# Nanobody variants against an XRE family transcriptional regulator

The target was an XRE family transcriptional regulator from Enterobacteriaceae.

Target sequence: MNKHTLTRISEEAFNELARIKQTTNLPHQTVMQLAIAKEVTESDLLKYPVSKGRKHIRITQDALDTLKGLNNFKIDIARLLSIKIRKLSLEV

Starting nanobody, numbered sequentially along the chain: QLQLVESGGGLVQAGGSLRLSCTASGSTRFSGWFRQGPGKEREFVAVILSSETMGYYVDSVKGRFTISRDNAKNTLYLQMNSLKSEDTAVYYCAAIAASETRPRYWGKGTRVTVSS

Predicted complex (target, then binder):
């Protein structure tokens, strides 16, 4: 079942997500799948500090559940997804 | 300037298989397949990042299509199995040159016709 919900990301990640979609012509859900697959390390937590800005984005419930299962550092989900998006942007 | 040439298209019966190839004139970063069916807009099919071996797919082709690459030959592949009439389209290769951040390049396309 392809149920959607809203989650949050930083303003920086939101801008990079928009750029990725524009550059690649990929569907939103495909970009989300690519982002979620990016590994986040402890050094990434230092490189990408907490941001106060937040933007809402659509995500499938399956993708959100996957993201929550990958939260090994037990950080805010919005921060985790934001870091993953910013890491994906380095490859585009 | 990166050049992309697709091949492998043709006429095939439903349930059959085809393998598309896209040969690039140089190394690529971020490459994939798009298609445009009769009277439709061009749509995403599959993509593979140069940093990964796993592809990402539109839902309608998951489990049936496999994207892969051979970096030594600068060639991108799309293995298409269990073909359906809905897969009939012109298939386009797209890529970003490894030495560039932009723009994205497109091939001329290869026609796939799936008869029922």
């Amino acid at each position: 079942m392809n149920k959607h919900t809203l989650t949050r990301i930083s303003e920086e990640a939101f801008n990079e997500l928009a750029r990725i979609k524009q550059t690649t012509n990929l569907p939103h859900q495909t970009v989300m799948q690519l982002a979620i697959a990016k590994e986040v390390t402890e050094s990434d937590l230092l490189k990408y500090p907490v941001s106060k800005g937040r933007k809402h984005i659509r995500i499938t419930q399956d993708a959100l559940d996957t993201l929550k299962g990958l939260n090994n550092f037990k950080i805010d989900i919005a921060r985790l997804l934001s870091i993953k998006i910013r890491k994906l942007s380095l490859e585009v | 300037q990166l050049q992309l040439v697709e091949s492998g298209g043709g006429l095939v019966q439903a349930g059959g298989s085809l393998r598309l190839s896209c040969t690039a004139s140089g190394s690529t970063r971020f490459s994939g397949w798009f298609r445009q069916g009769p009277g439709k807009e061009r749509e995403f099919v599959a993509v593979i990042l140069s940093s990964e071996t796993m592809g990402y797919y539109v839902d309608s082709v998951k489990g049936r299509f496999t994207i892969s690459r051979d970096n030594a030959k600068n060639t991108l592949y799309l293995q298409m199995n269990s073909l359906k009439s809905e897969d009939t389209a012109v298939y386009y290769c797209a890529a970003i040159a490894a030495s560039e951040t932009r723009p994205r390049y497109w091939g001329k396309g290869t026609r796939v016709t799936v008869s029922s």

All structures, and all judgments of how a change affected binding, were computed rather than measured.

## The patch around target Leu26 and Leu34, and its edges

The first variant was Phe30His+Leu49Lys. In the starting binder, Phe30 lay against target Thr24 and Leu26, and Leu49 against target Leu34. The variant ranked far worse and could not be placed reliably on the target. Polar side chains probably suited these leucines poorly, though neither change could be blamed individually.

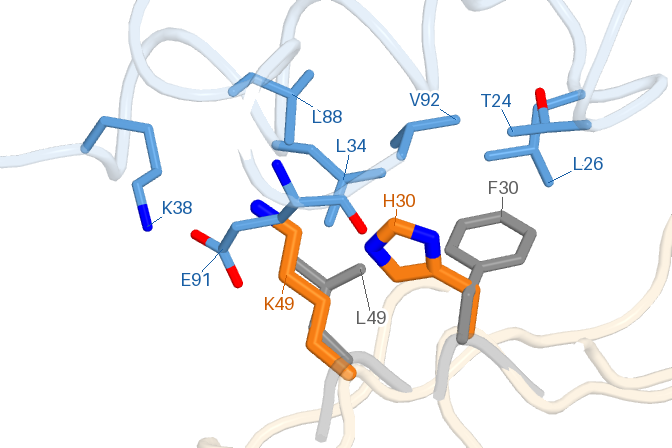
Phe30His+Leu49Lys laid onto the earlier pose near target Thr24, Leu26 and Leu34, with old side chains gray, new ones orange and target residues blue. Throughout, dashed lines are the polar contacts of just the one model drawn; the text goes by what most predictions agree on, which may be fewer bonds.

Ile96Asn replaced a binder residue that only grazed target Thr23. It was predicted to be neutral and was not kept. Asn96 had no stable partner, while binder Arg29 and Trp106 gained contacts with target Glu91 and Asn25, respectively. The isoleucine apparently contributed little in this design.

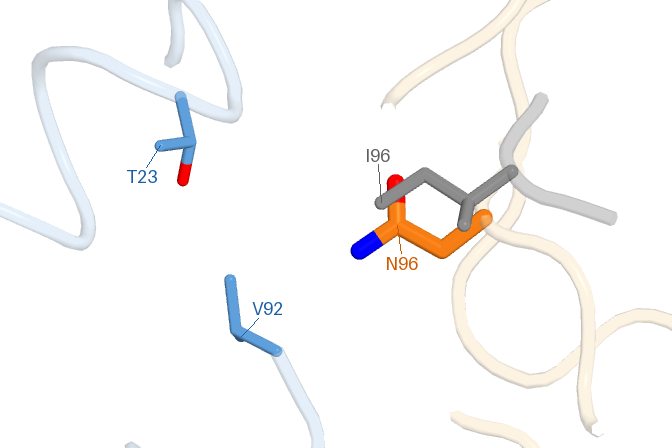
Ile96Asn with target Thr23 and Val92.

Leu49Glu put an acid in place of the binder leucine resting on target Leu34. Predicted affinity fell, and the change was dropped. No dependable pose emerged, but a carboxylate would plausibly be costly to bury against a leucine, particularly near target Glu91.

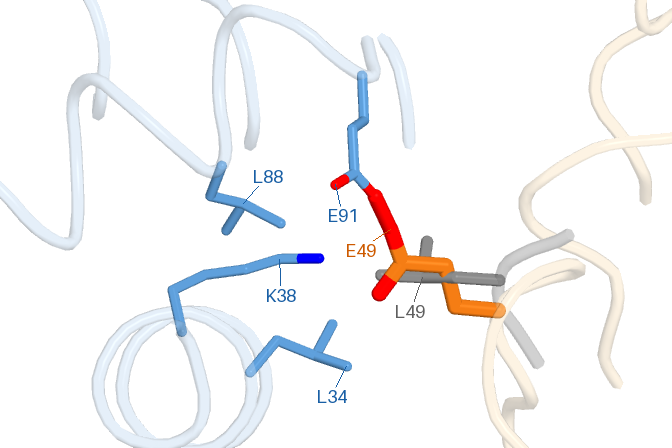
Leu49Glu with target Leu34, Lys38, Leu88 and Glu91.

Leu49Tyr+Glu52Trp altered the same contact with target Leu34 and removed a binder acid that sat near the like charge of target Glu91. The pair ranked worse, leaving the starting sequence as the working design. Its binding geometry was uncertain. Any relief from charge repulsion may have been outweighed by the difficulty of fitting two large aromatic side chains.

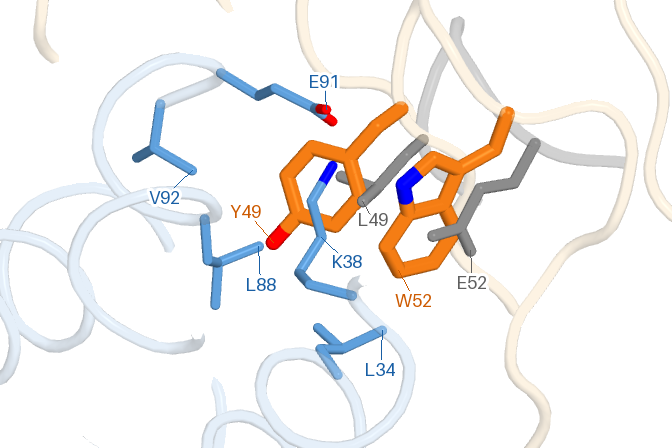
Leu49Tyr+Glu52Trp with target Leu34, Lys38 and Glu91.

## The CDR3 loop and target Thr24 and Val92

Arg104Leu changed an arginine in the binder's third hypervariable loop (CDR3) that leaned on target Thr24 and hydrogen-bonded to its backbone. Predicted affinity rose sharply, and this became the working design. Leu104 kept the Thr24 contact without the hydrogen bond, and binder Ile96 now met target Val92. Leucine probably offered similar packing without the cost of stripping water from a charged group.

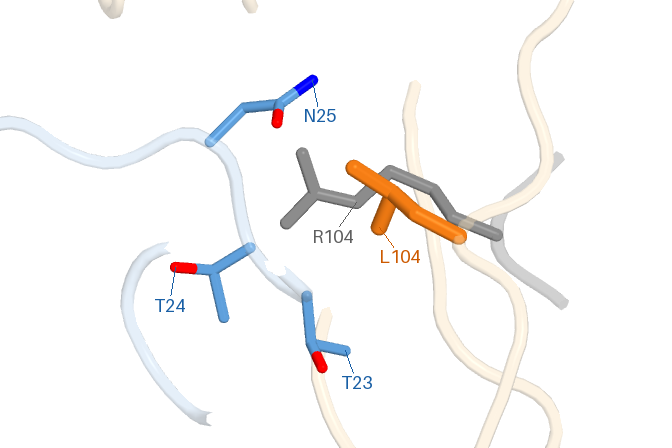
Arg104Leu with target Thr23, Thr24 and Asn25.

Next came Phe30Leu+Thr101Leu. Binder Phe30 had rested on target Thr24 and Leu26, while Thr101 only brushed target Arg19 and Thr23. The pair ranked better and was carried forward. Both new leucines contacted target Val92, which binder Arg29 no longer reached. A small hydrophobic cluster around that valine may explain the gain, although the credit could not be divided between the changes.

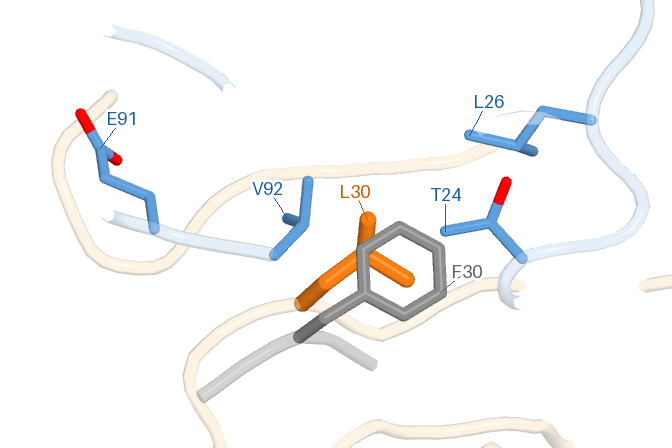
Phe30Leu with target Thr24, Leu26, Glu91 and Val92.

Leu101Thr+Leu104Arg restored two starting residues in place of the leucines touching target Val92 and Thr24. This was predicted to be deleterious, so the leucines stayed. Thr101 made no lasting contact, and Arg104 hydrogen-bonded to the backbone of target Thr23 and Thr24. Binder Arg29, Leu49 and Arg102 also gained contacts with target Glu91, Leu88 and Ser89, respectively. These additions seemingly did not make up for the lost nonpolar packing.

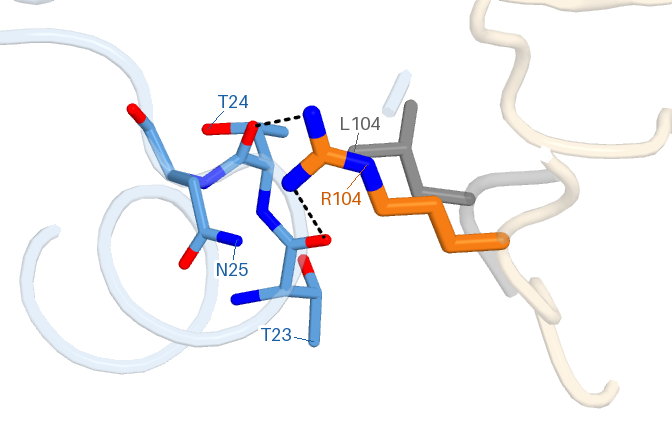
Leu104Arg with target Thr23, Thr24 and Asn25.

Leu101Phe enlarged a binder side chain lying on target Val92. The ranking hardly moved, and Leu101 was retained. The ring reached target Leu90 as well as Val92, but binder Arg102 lost its contact with target Arg19, so gain and loss may have cancelled.

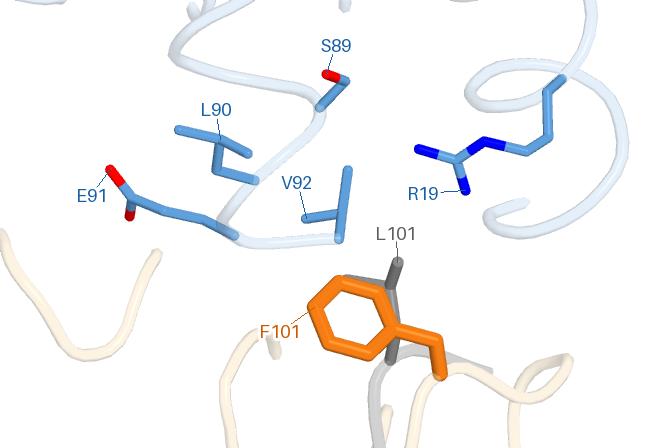
Leu101Phe with target Arg19, Leu90 and Val92.

## Target Leu34 and the neighboring C-terminus

Val47Ile+Tyr56His changed binder Val47, which touched target Leu26, and Tyr56, which covered target Gln33 and Leu34. Predicted affinity fell steeply, and neither change was kept. Ile47 reached both target leucines, but His56 held only Leu34. Binder Leu101 also left target Val92, while Arg29 met target Glu91. Losing the broad tyrosine ring or crowding position 47 could each have been responsible.

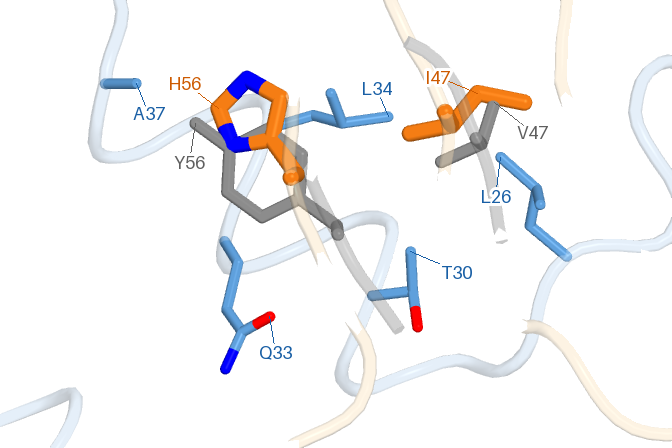
Val47Ile+Tyr56His with target Leu26, Gln33 and Leu34.

Leu49Ile moved the branch point of the binder side chain facing target Leu34. It ranked worse than the working design. Ile49 touched target Leu34 and Glu91, and binder Arg29 also reached Glu91, but Leu30 lost target Val92. Since size and hydrophobicity were conserved, shape appeared to matter here.

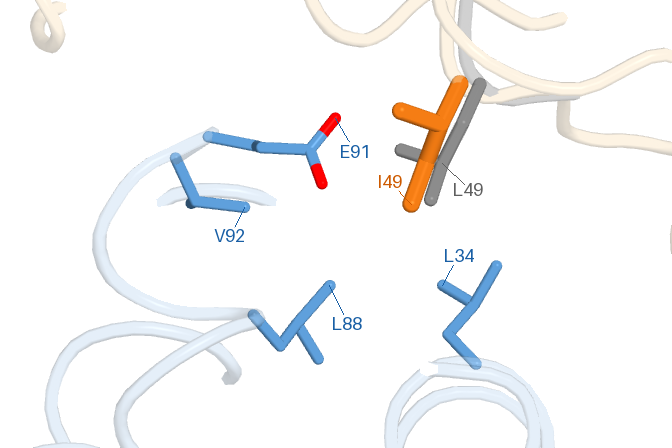
Leu49Ile with target Leu34, Leu88, Glu91 and Val92.

Leu49Phe offered target Leu34 an aromatic ring in place of that leucine. The change was predicted to be strongly deleterious and was discarded. Phe49 contacted target Leu34, Leu88, Glu91 and Val92, and binder Arg29 met Glu91, yet binder Ser51 lost its hydrogen bond to that glutamate. The ring may have been too bulky, touching more of the target while disturbing a neighboring interaction.

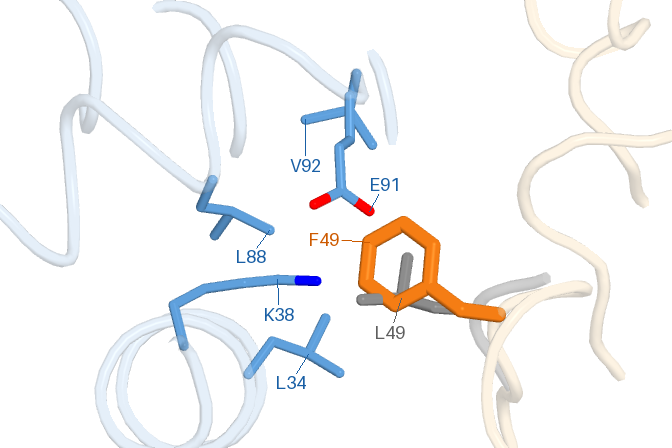
Leu49Phe with target Leu34, Leu88, Glu91 and Val92.

Leu101Ile exchanged a binder leucine on target Val92 for its isomer. Predicted affinity was essentially unchanged, and the working design kept leucine. Ile101 made the same contact, suggesting that this position accepted hydrophobic side chains of several shapes.

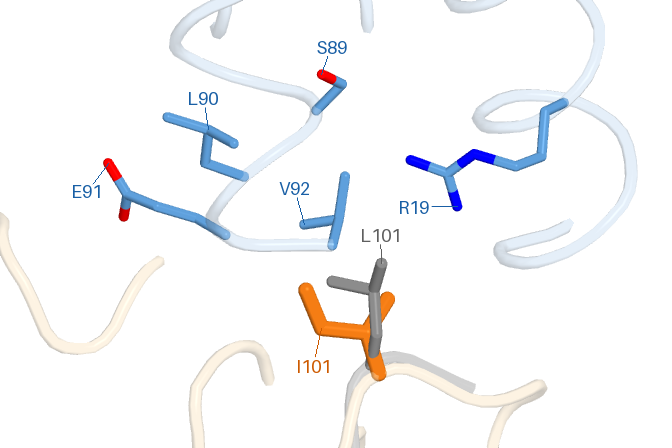
Leu101Ile with target Leu90, Glu91 and Val92.

Arg29Tyr replaced a binder arginine in marginal contact with target Leu90 and Glu91. This variant ranked far worse and was set aside. Tyr29 settled against target Glu91, binder Leu30 and Arg102 hydrogen-bonded to the target backbone at Glu91 and Ser89, and Leu49 reached target Leu88. However, binder Leu101, Arg102 and Leu104 came away from target Val92, Arg19 and Thr24, respectively. The loss of this CDR3 packing probably outweighed the new contacts.

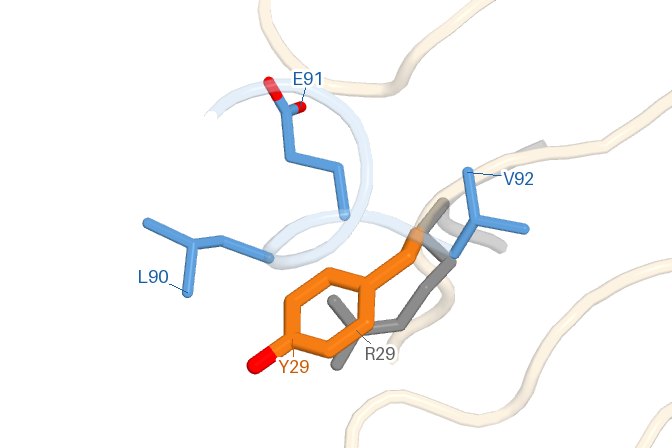
Arg29Tyr with target Leu90, Glu91 and Val92.

Leu49Tyr, this time alone, again altered the binder's contact with target Leu34. A large fall in predicted affinity ruled it out. There was no trustworthy pose from which to read contacts, but the result agreed with phenylalanine's in suggesting too little room for a ring.

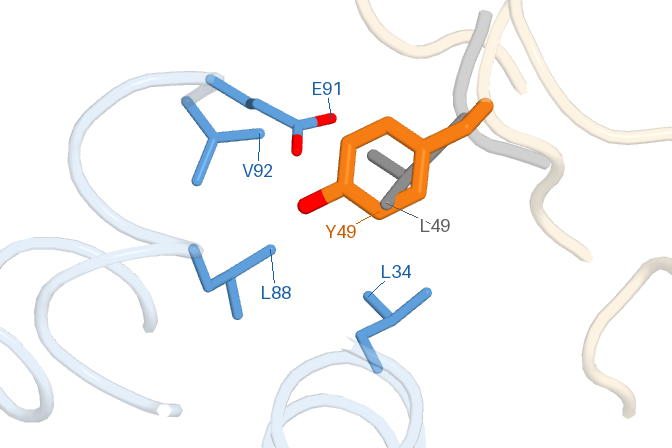
Leu49Tyr laid onto the earlier pose near target Leu34, Leu88 and Glu91.

## The target surface from Thr23 to Leu34

Pro103Tyr changed a CDR3 residue with no consistent target contact. It was predicted to be beneficial and joined the working design. Tyr103 only skimmed target Thr23, which hardly explains the result. Elsewhere, binder Arg102 formed a salt bridge with target Glu16 and Leu49 reached target Leu88, while Leu101 left target Val92. Removing proline's backbone constraint may have let the loop settle more favorably.

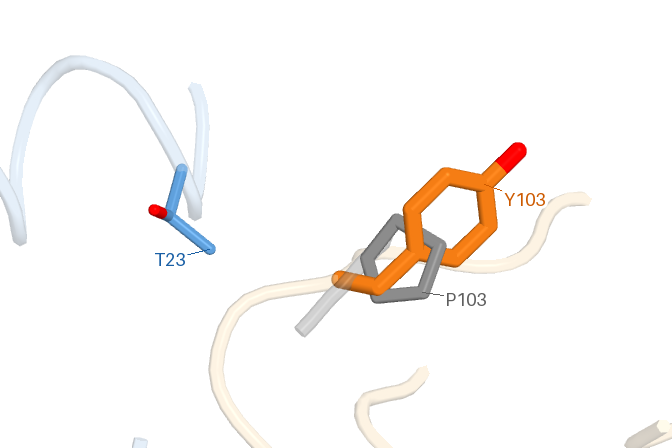
Pro103Tyr with target Thr23.

Val47Gln+Leu49Lys replaced binder Val47, which lay on target Leu26, and Leu49, which touched target Leu34 and Leu88. The variant ranked far worse and was not adopted. No convincing complex was predicted, probably because an amide and a charged amine were poor partners for a surface of leucines. Their separate effects were not resolved.

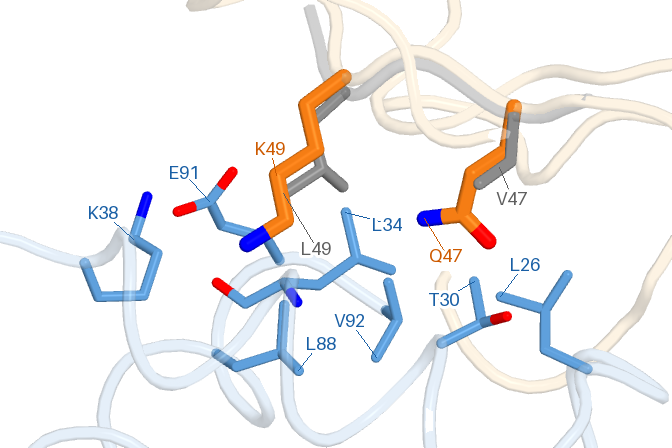
Val47Gln+Leu49Lys laid onto the earlier pose near target Leu26, Leu34 and Leu88.

## The whole interface

The best design overall was Phe30Leu+Thr101Leu+Pro103Tyr+Arg104Leu. It ranked far better than the start, and its interface was predicted with confidence.

Final sequence: QLQLVESGGGLVQAGGSLRLSCTASGSTRLSGWFRQGPGKEREFVAVILSSETMGYYVDSVKGRFTISRDNAKNTLYLQMNSLKSEDTAVYYCAAIAASELRYLYWGKGTRVTVSS

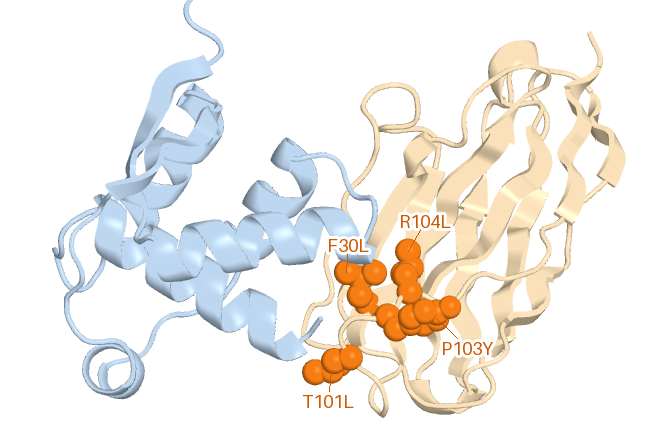
The final complex, with the target pale blue, the binder pale orange and the side chains that differ from the start as orange spheres.

The predictions favor a binder that covers target Leu26, Leu34 and Leu88 with closely fitted nonpolar side chains. Binder position 49 did best with leucine, ahead of charged and aromatic residues and even isoleucine. Val47 and Tyr56 are worth keeping beside it, though they were changed only in combinations. Binder Phe34 on target Asn25, Phe44 on target Leu26, Pro27 and Thr30, and Ser51 hydrogen-bonded to target Lys38 and Glu91 completed this face in the model but were never varied.

In the binder's loops, the predictions favor leucine over arginine at 104, against target Thr24, and nonpolar residues at 30 and 101, near target Glu91 and Val92. Leucine, isoleucine and phenylalanine served about equally at 101. They also favor tyrosine over proline at 103, beside the salt bridge from Arg102 to target Glu16. They argue against charge or extra bulk at 49, tyrosine at 29, and new contacts that come at the expense of the CDR3 packing.